Engineer: The target is a HEAT repeat domain-containing protein from Lentisphaerota.

Target sequence: MNSVFDKMEFCVEHSSSQDERSLDKIISCLCDQNWRVRYAAAIALGDRRDPKSVDALLKALKKENQEPLFSQPALEGGAHAGSNIPFTVIFPEGTTEHTKEAWRRRGRLIQAVCLALGGIGATSPAVLEMLHRYATDQKCDYGVRAAACKALGQLASPESLPILQKAVGDEEWCTSCEAKKALKKISE

Starting minibinder sequence: SREELIERLREIVGRGNSSVLSRLAQAVINDYDGTYDPPPPSRRKFTPEERAEMMRLLARLIA

Predicted starting complex, target first:
Amino acid sequence: MNSVFDKMEFCVEHSSSQDERSLDKIISCLCDQNWRVRYAAAIALGDRRDPKSVDALLKALKKENQEPLFSQPALEGGAHAGSNIPFTVIFPEGTTEHTKEAWRRRGRLIQAVCLALGGIGATSPAVLEMLHRYATDQKCDYGVRAAACKALGQLASPESLPILQKAVGDEEWCTSCEAKKALKKISE
Amino acid sequence: SREELIERLREIVGRGNSSVLSRLAQAVINDYDGTYDPPPPSRRKFTPEERAEMMRLLARLIA
């Protein structure tokens, strides 16, 4: 498995396979230097829904939690109820293009990993602690907070009720909307 | 050109859905555009021909 594309293709083609060898290869792609490979791996692992992936996904979140992303303010961007209209994030003045790219790429990956954990049904204390922190930490971007809330709704753990109730008050509509959906799902 | 490849990929992504391939293709598009949005909901499954073309476009864009 040599090229970036070959690794991405492997993740795509084996996202519904059930064998352990292909799973281990997708897990190894979570550590790739190329963001596209890491992203493809995260979403493929979510589709595989194999609990063996949980520790690797948590490790990927811890690696991505380095300070620059958490120190960036959440910027105006529009996630809307049921909307598929794209929006542009407005960064602080002086933000370099490199920093903007890194922010979007990291945020995109963290969202994918959160959703993968939710899809797998990973309710371990370590998973819940990480998602609870993402759901309410205002230093996390709005997309990450929303994805964490969605994942918590998928996990449907009663331990998340106080966290989701707090997230309903989030200033960003996309996060408060996902928190409301998650609360409804847990109370069913 | 890369712009032409991106436009072709946009056309195909808009036709349907594969959970992994569609999300990956949309992430490549969003990265090119400098946007930060979730992939749109799918409407139908991609045909084998559409999947093959998406993979070819991704290969060229990433190479």

Analyst: Every structure and binding outcome here is computed rather than measured.

Engineer: What does V20N/V28W do to the binder?

Analyst: The pair is predicted to be damaging, so the starting design stays. In binder helix 2, V20 nestles among target V12, S15, I43, A44 and D47. Asparagine hydrogen-bonds to D47 but gives up V12, S15 and A44, suggesting a poor match for this largely nonpolar patch. The bulky W28 leans on target M8 and R36, which valine hardly engages. Either replacement could be responsible.

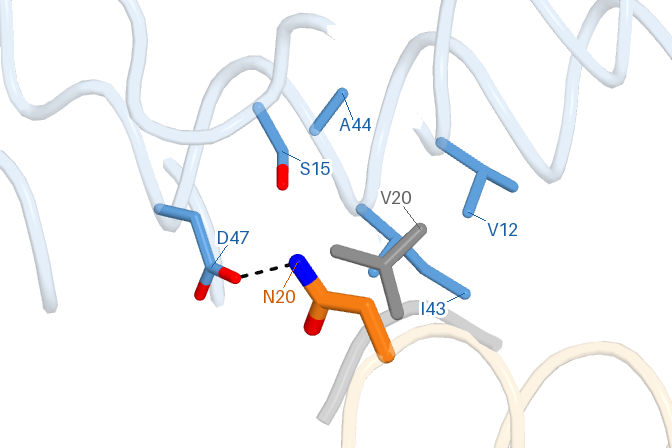
Binder V20N, with the old side chain gray, the new one orange, and target V12, S15, I43, A44 and D47 blue. Each close-up shows one of several predicted models, with close polar atoms joined by dashes; the discussion ignores those that don't recur across predictions.

Engineer: How about L21I/A59V?

Analyst: This is also predicted to be damaging and is dropped. In binder helix 2, I21 improves contact with target V12, but in helix 3, V59 only grazes target F5, where alanine rests snugly. Binder M55 also leaves F5, and binder S19 loses its hydrogen bond to target D47. Those losses may outweigh the gain.

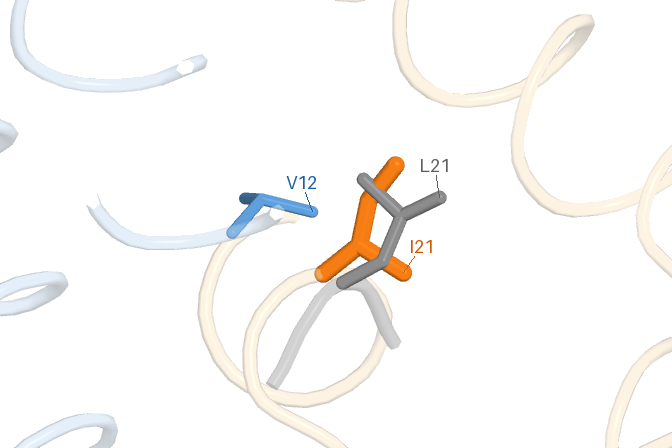
Binder L21I beside target V12.

Engineer: And R23H alone?

Analyst: It is predicted to be advantageous and becomes the best design so far. From binder helix 2, arginine contacts target I43, whereas histidine also meets Y39. A compact ring may fit this aromatic and aliphatic surface better than a long, charged chain.

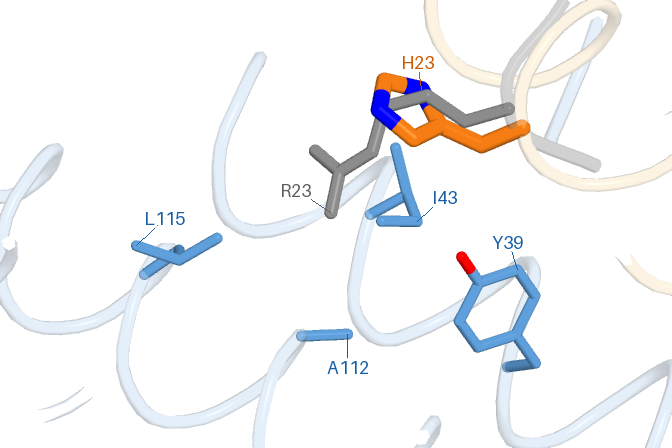
Binder R23H with target Y39, I43, A112 and L115.

Engineer: What if A27V/A59K is added?

Analyst: Together they are predicted to be advantageous, and both carry forward. In binder helix 2, the larger V27 keeps alanine's contacts with target W35 and Y39 and reaches R108. Binder K59 still lies against target F5, perhaps through its hydrocarbon stem. Fuller packing at 27 is a plausible cause, but neither replacement is tested alone.

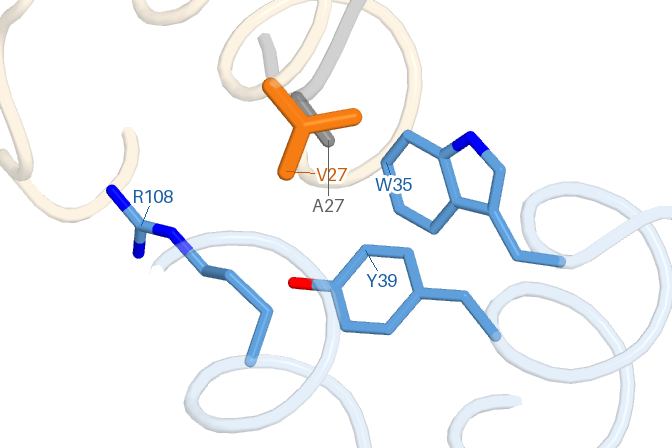
Binder A27V with target W35, Y39 and R108.

Engineer: What happens with T35K, in the binder's loop?

Analyst: The replacement is predicted to be severely damaging, so threonine stays. T35 skims target F87 and R104, while lysine lies against P86 and F87 and hydrogen-bonds through its backbone to R108. Meanwhile, binder D37 loses its hold on target P86 and the F87 backbone. The rearranged loop may be costly, though the contacts don't explain so large a drop.

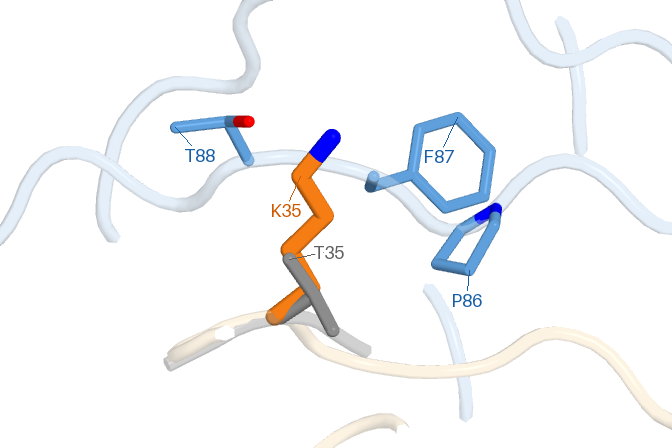
Binder T35K with target P86, F87 and T88.

Engineer: How does P38Y/K59V fare?

Analyst: It too is predicted to be severely damaging and is discarded. Binder loop residue P38 has no lasting target contact; tyrosine reaches target A146 and A147 and hydrogen-bonds to E178. Binder V59 keeps target F5, but binder M55 loses it, and binder D37 loses its bond to target F87. Proline's rigidity may organize the loop, although valine could share the blame.

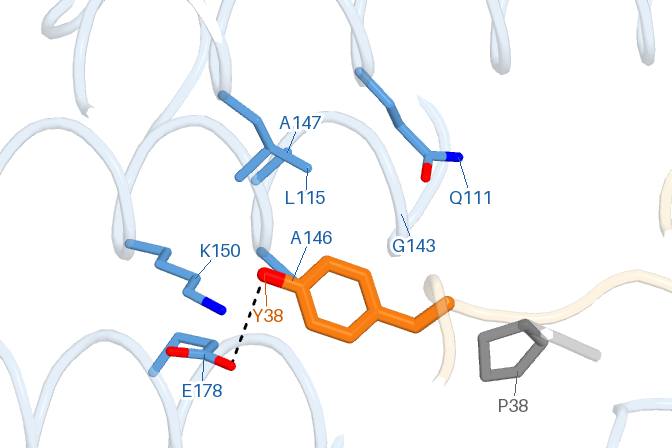
Binder P38Y near target A146, A147 and E178, with the old binder laid onto the new pose.

Engineer: What about L58E in helix 3?

Analyst: That is predicted to be highly damaging, and leucine remains. Binder L58 only brushes target F5, yet with glutamate the binder cannot be placed reliably, so there are no new contacts to interpret. Leucine may support the binder's own fold, where a charge would be disruptive.

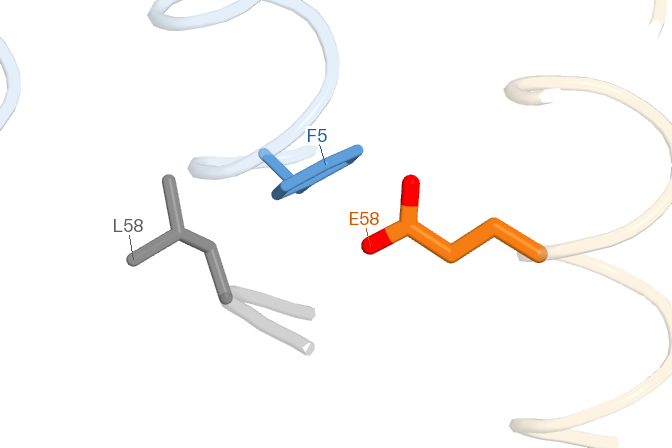
Binder L58E near target F5, with the variant laid onto the earlier design's pose.

Engineer: What does V28L do by itself?

Analyst: Against the best design so far, it is predicted to be damaging, so valine stays. Binder V28 makes no consistent contact, while leucine presses on target W35 and R36. Binder D31 trades its salt bridge with target R36 for one with R105. The added bulk may disturb R36.

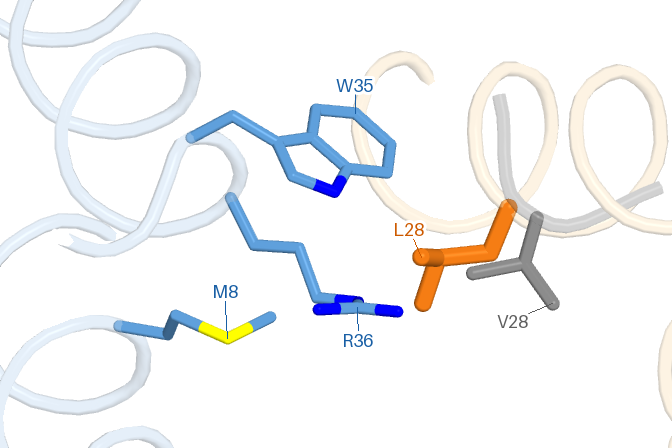
Binder V28L with target M8, W35 and R36.

Engineer: And H23L?

Analyst: Leucine is predicted to be damaging here and is not kept. It touches target Y39 and I43 just as histidine does, while the distant binder I62 loses target R36. The local contacts don't explain the difference, though histidine's shape or polarity may matter.

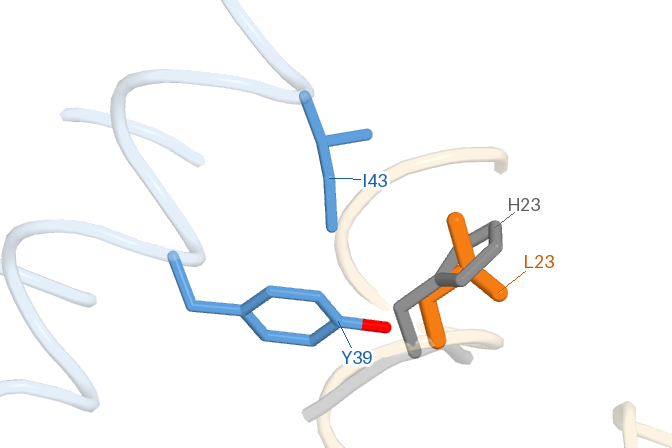
Binder H23L with target Y39 and I43.

Engineer: How does H23Y/V28I compare?

Analyst: This design is predicted to be damaging as well and is set aside. Binder Y23 keeps target Y39 and I43. Binder I28 adds contact with target R36, as tryptophan and leucine do, and binder D37 loses target P86 and F87. That fits a size limit at 28, but the tyrosine may contribute.

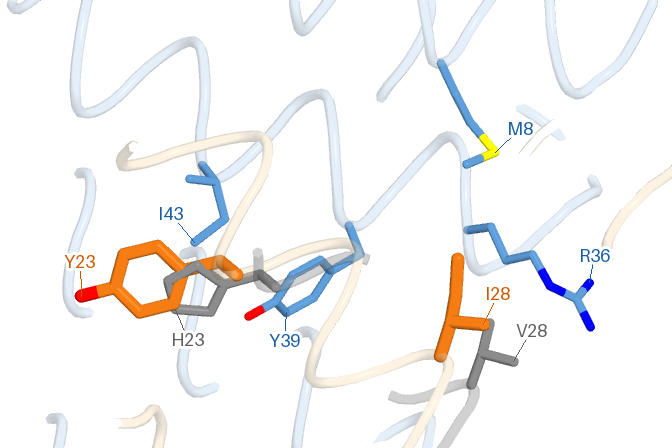
Binder H23Y/V28I with target M8, R36, Y39 and I43.

Engineer: What comes of Y36V in the loop?

Analyst: It is predicted to be damaging, so tyrosine is retained. Binder Y36 sits among target F87, V89, W103, R104, R108 and Y142, and hydrogen-bonds to Q111 and D141. Valine manages only contact with V89 and a backbone-to-backbone bond with F87. It probably cannot fill the pocket, and it has no hydroxyl for the polar partners.

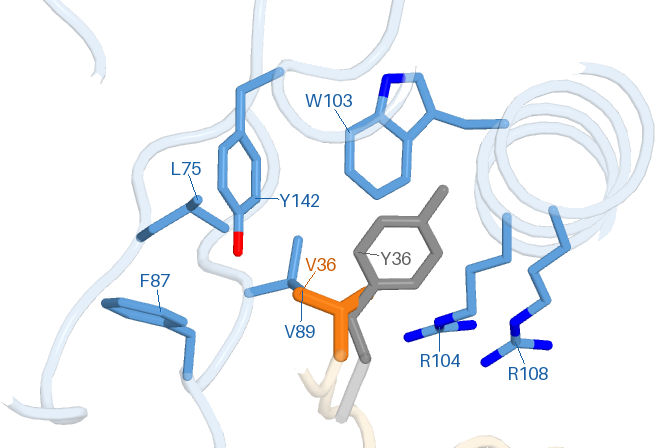
Binder Y36V with target F87, V89, W103, R104, R108 and Y142.

Engineer: And Y36R/D37M?

Analyst: The combination is predicted to be damaging, and neither replacement is adopted. Binder R36 keeps target Q111 and Y142 and forms a salt bridge with D141, but loses much of tyrosine's packing and brings positive charge near target R108. Binder M37 touches target N84 and P86 without aspartate's bond to the F87 backbone. Repulsion, poorer packing or that missing bond could each matter.

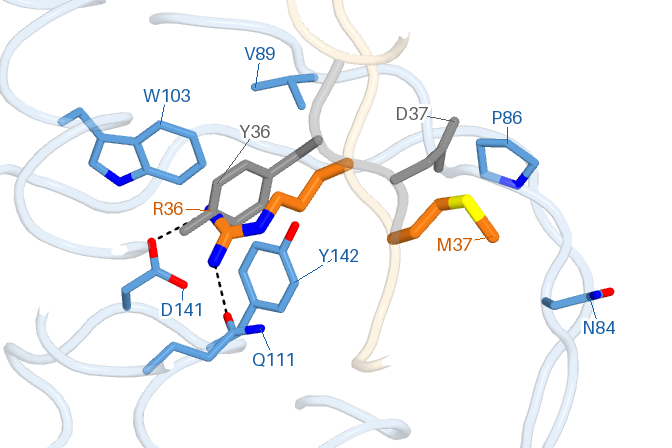
Binder Y36R/D37M with target N84, P86, Q111, D141 and Y142.

Engineer: What does S18N do, just before helix 2?

Analyst: This replacement is predicted to be advantageous and joins the best design so far. Serine has no persistent target contact, and asparagine merely grazes target V12. Binder I62 gains target F5 as binder M55 loses it, and binder Y36 sheds some packing. These shifts offer no clear reason for the gain.

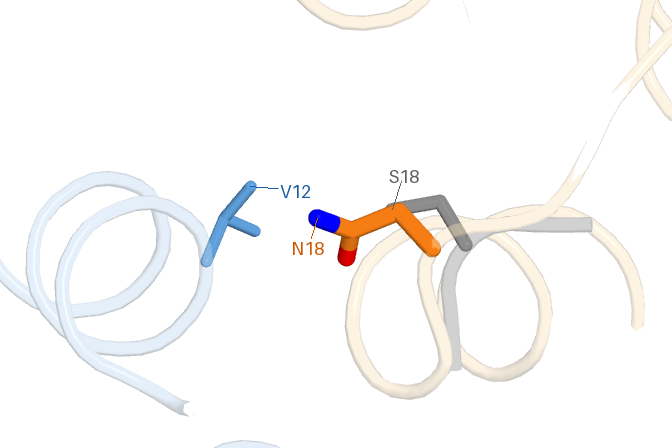
Binder S18N near target V12.

Engineer: How about I62D in helix 3?

Analyst: Aspartate is predicted to be damaging, so isoleucine stays. Binder I62 rests against target F5 and R36, whereas D62 scarcely reaches either. Despite the arginine's positive charge, this spot appears to prefer nonpolar bulk.

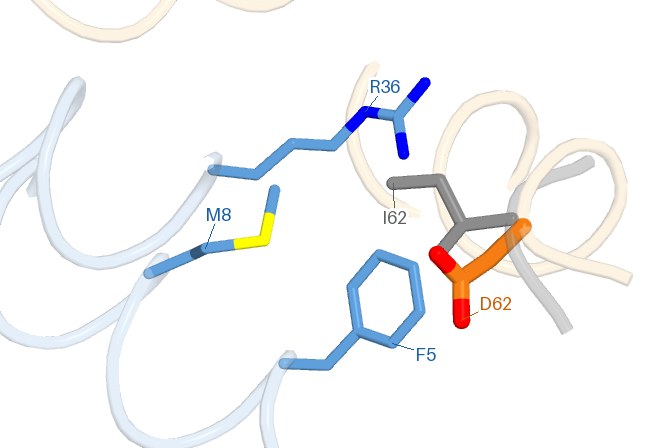
Binder I62D with target F5, M8 and R36.

Engineer: And I62S/A63V?

Analyst: That pair is predicted to be damaging and is left out. Binder S62 loses target R36 and only skims F5, while terminal V63 loses alanine's faint touch on F5. This agrees with a need for hydrophobic bulk at 62, though the two effects aren't separated.

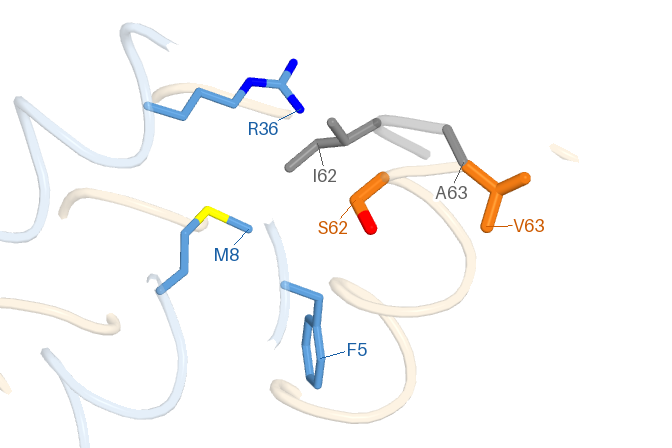
Binder I62S/A63V with target F5, M8 and R36.

Engineer: Which design is best overall?

Analyst: The one carrying S18N/R23H/A27V/A59K. Relative to the start, this set is predicted to be strongly advantageous, and its interface is modelled with confidence.

Final sequence: SREELIERLREIVGRGNNSVLSHLAQVVINDYDGTYDPPPPSRRKFTPEERAEMMRLLKRLIA

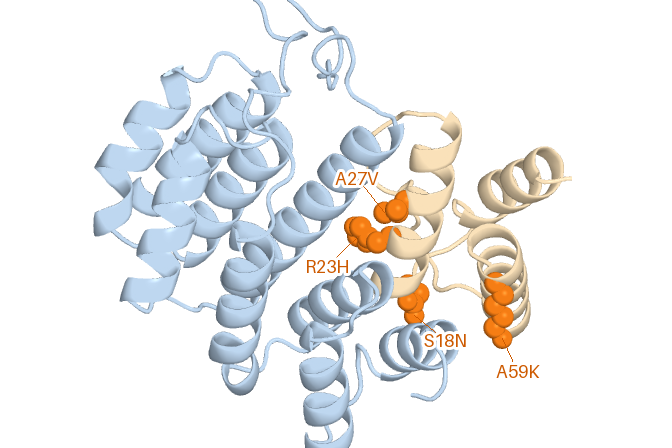
The final complex, with the target pale blue, the binder pale orange and side chains that differ from the start as orange spheres.

Engineer: What does this target want from a binder?

Analyst: The predictions favor a largely nonpolar face on binder helix 2, with V20, L21 and L24 covering target M8, V12, A40, I43 and A44. Histidine is preferred over arginine or leucine at 23, against target Y39 and I43, and valine at 27 fits beside target W35, Y39 and R108. Polar residues flank this face: binder S19 hydrogen-bonds to target D47, and binder D31 pairs with target R108 in the final model.

In the binder's loop, they favor tyrosine at 36, combining a ring against target R108 and Y142 with hydrogen bonds to Q111 and D141. From binder helix 3, M55 meets target E9, while K59 and a hydrophobic I62 cover target F5. Asparagine is favored at 18 for unclear reasons.

They disfavor small polar residues at 62, anything larger than valine at 28, lysine at 35 and glutamate at 58. Paired replacements also suggest caution about making 20 polar or replacing D37 or P38. Extra contacts often accompany weaker predicted binding, and a residue that hardly meets the target can still be important to keep.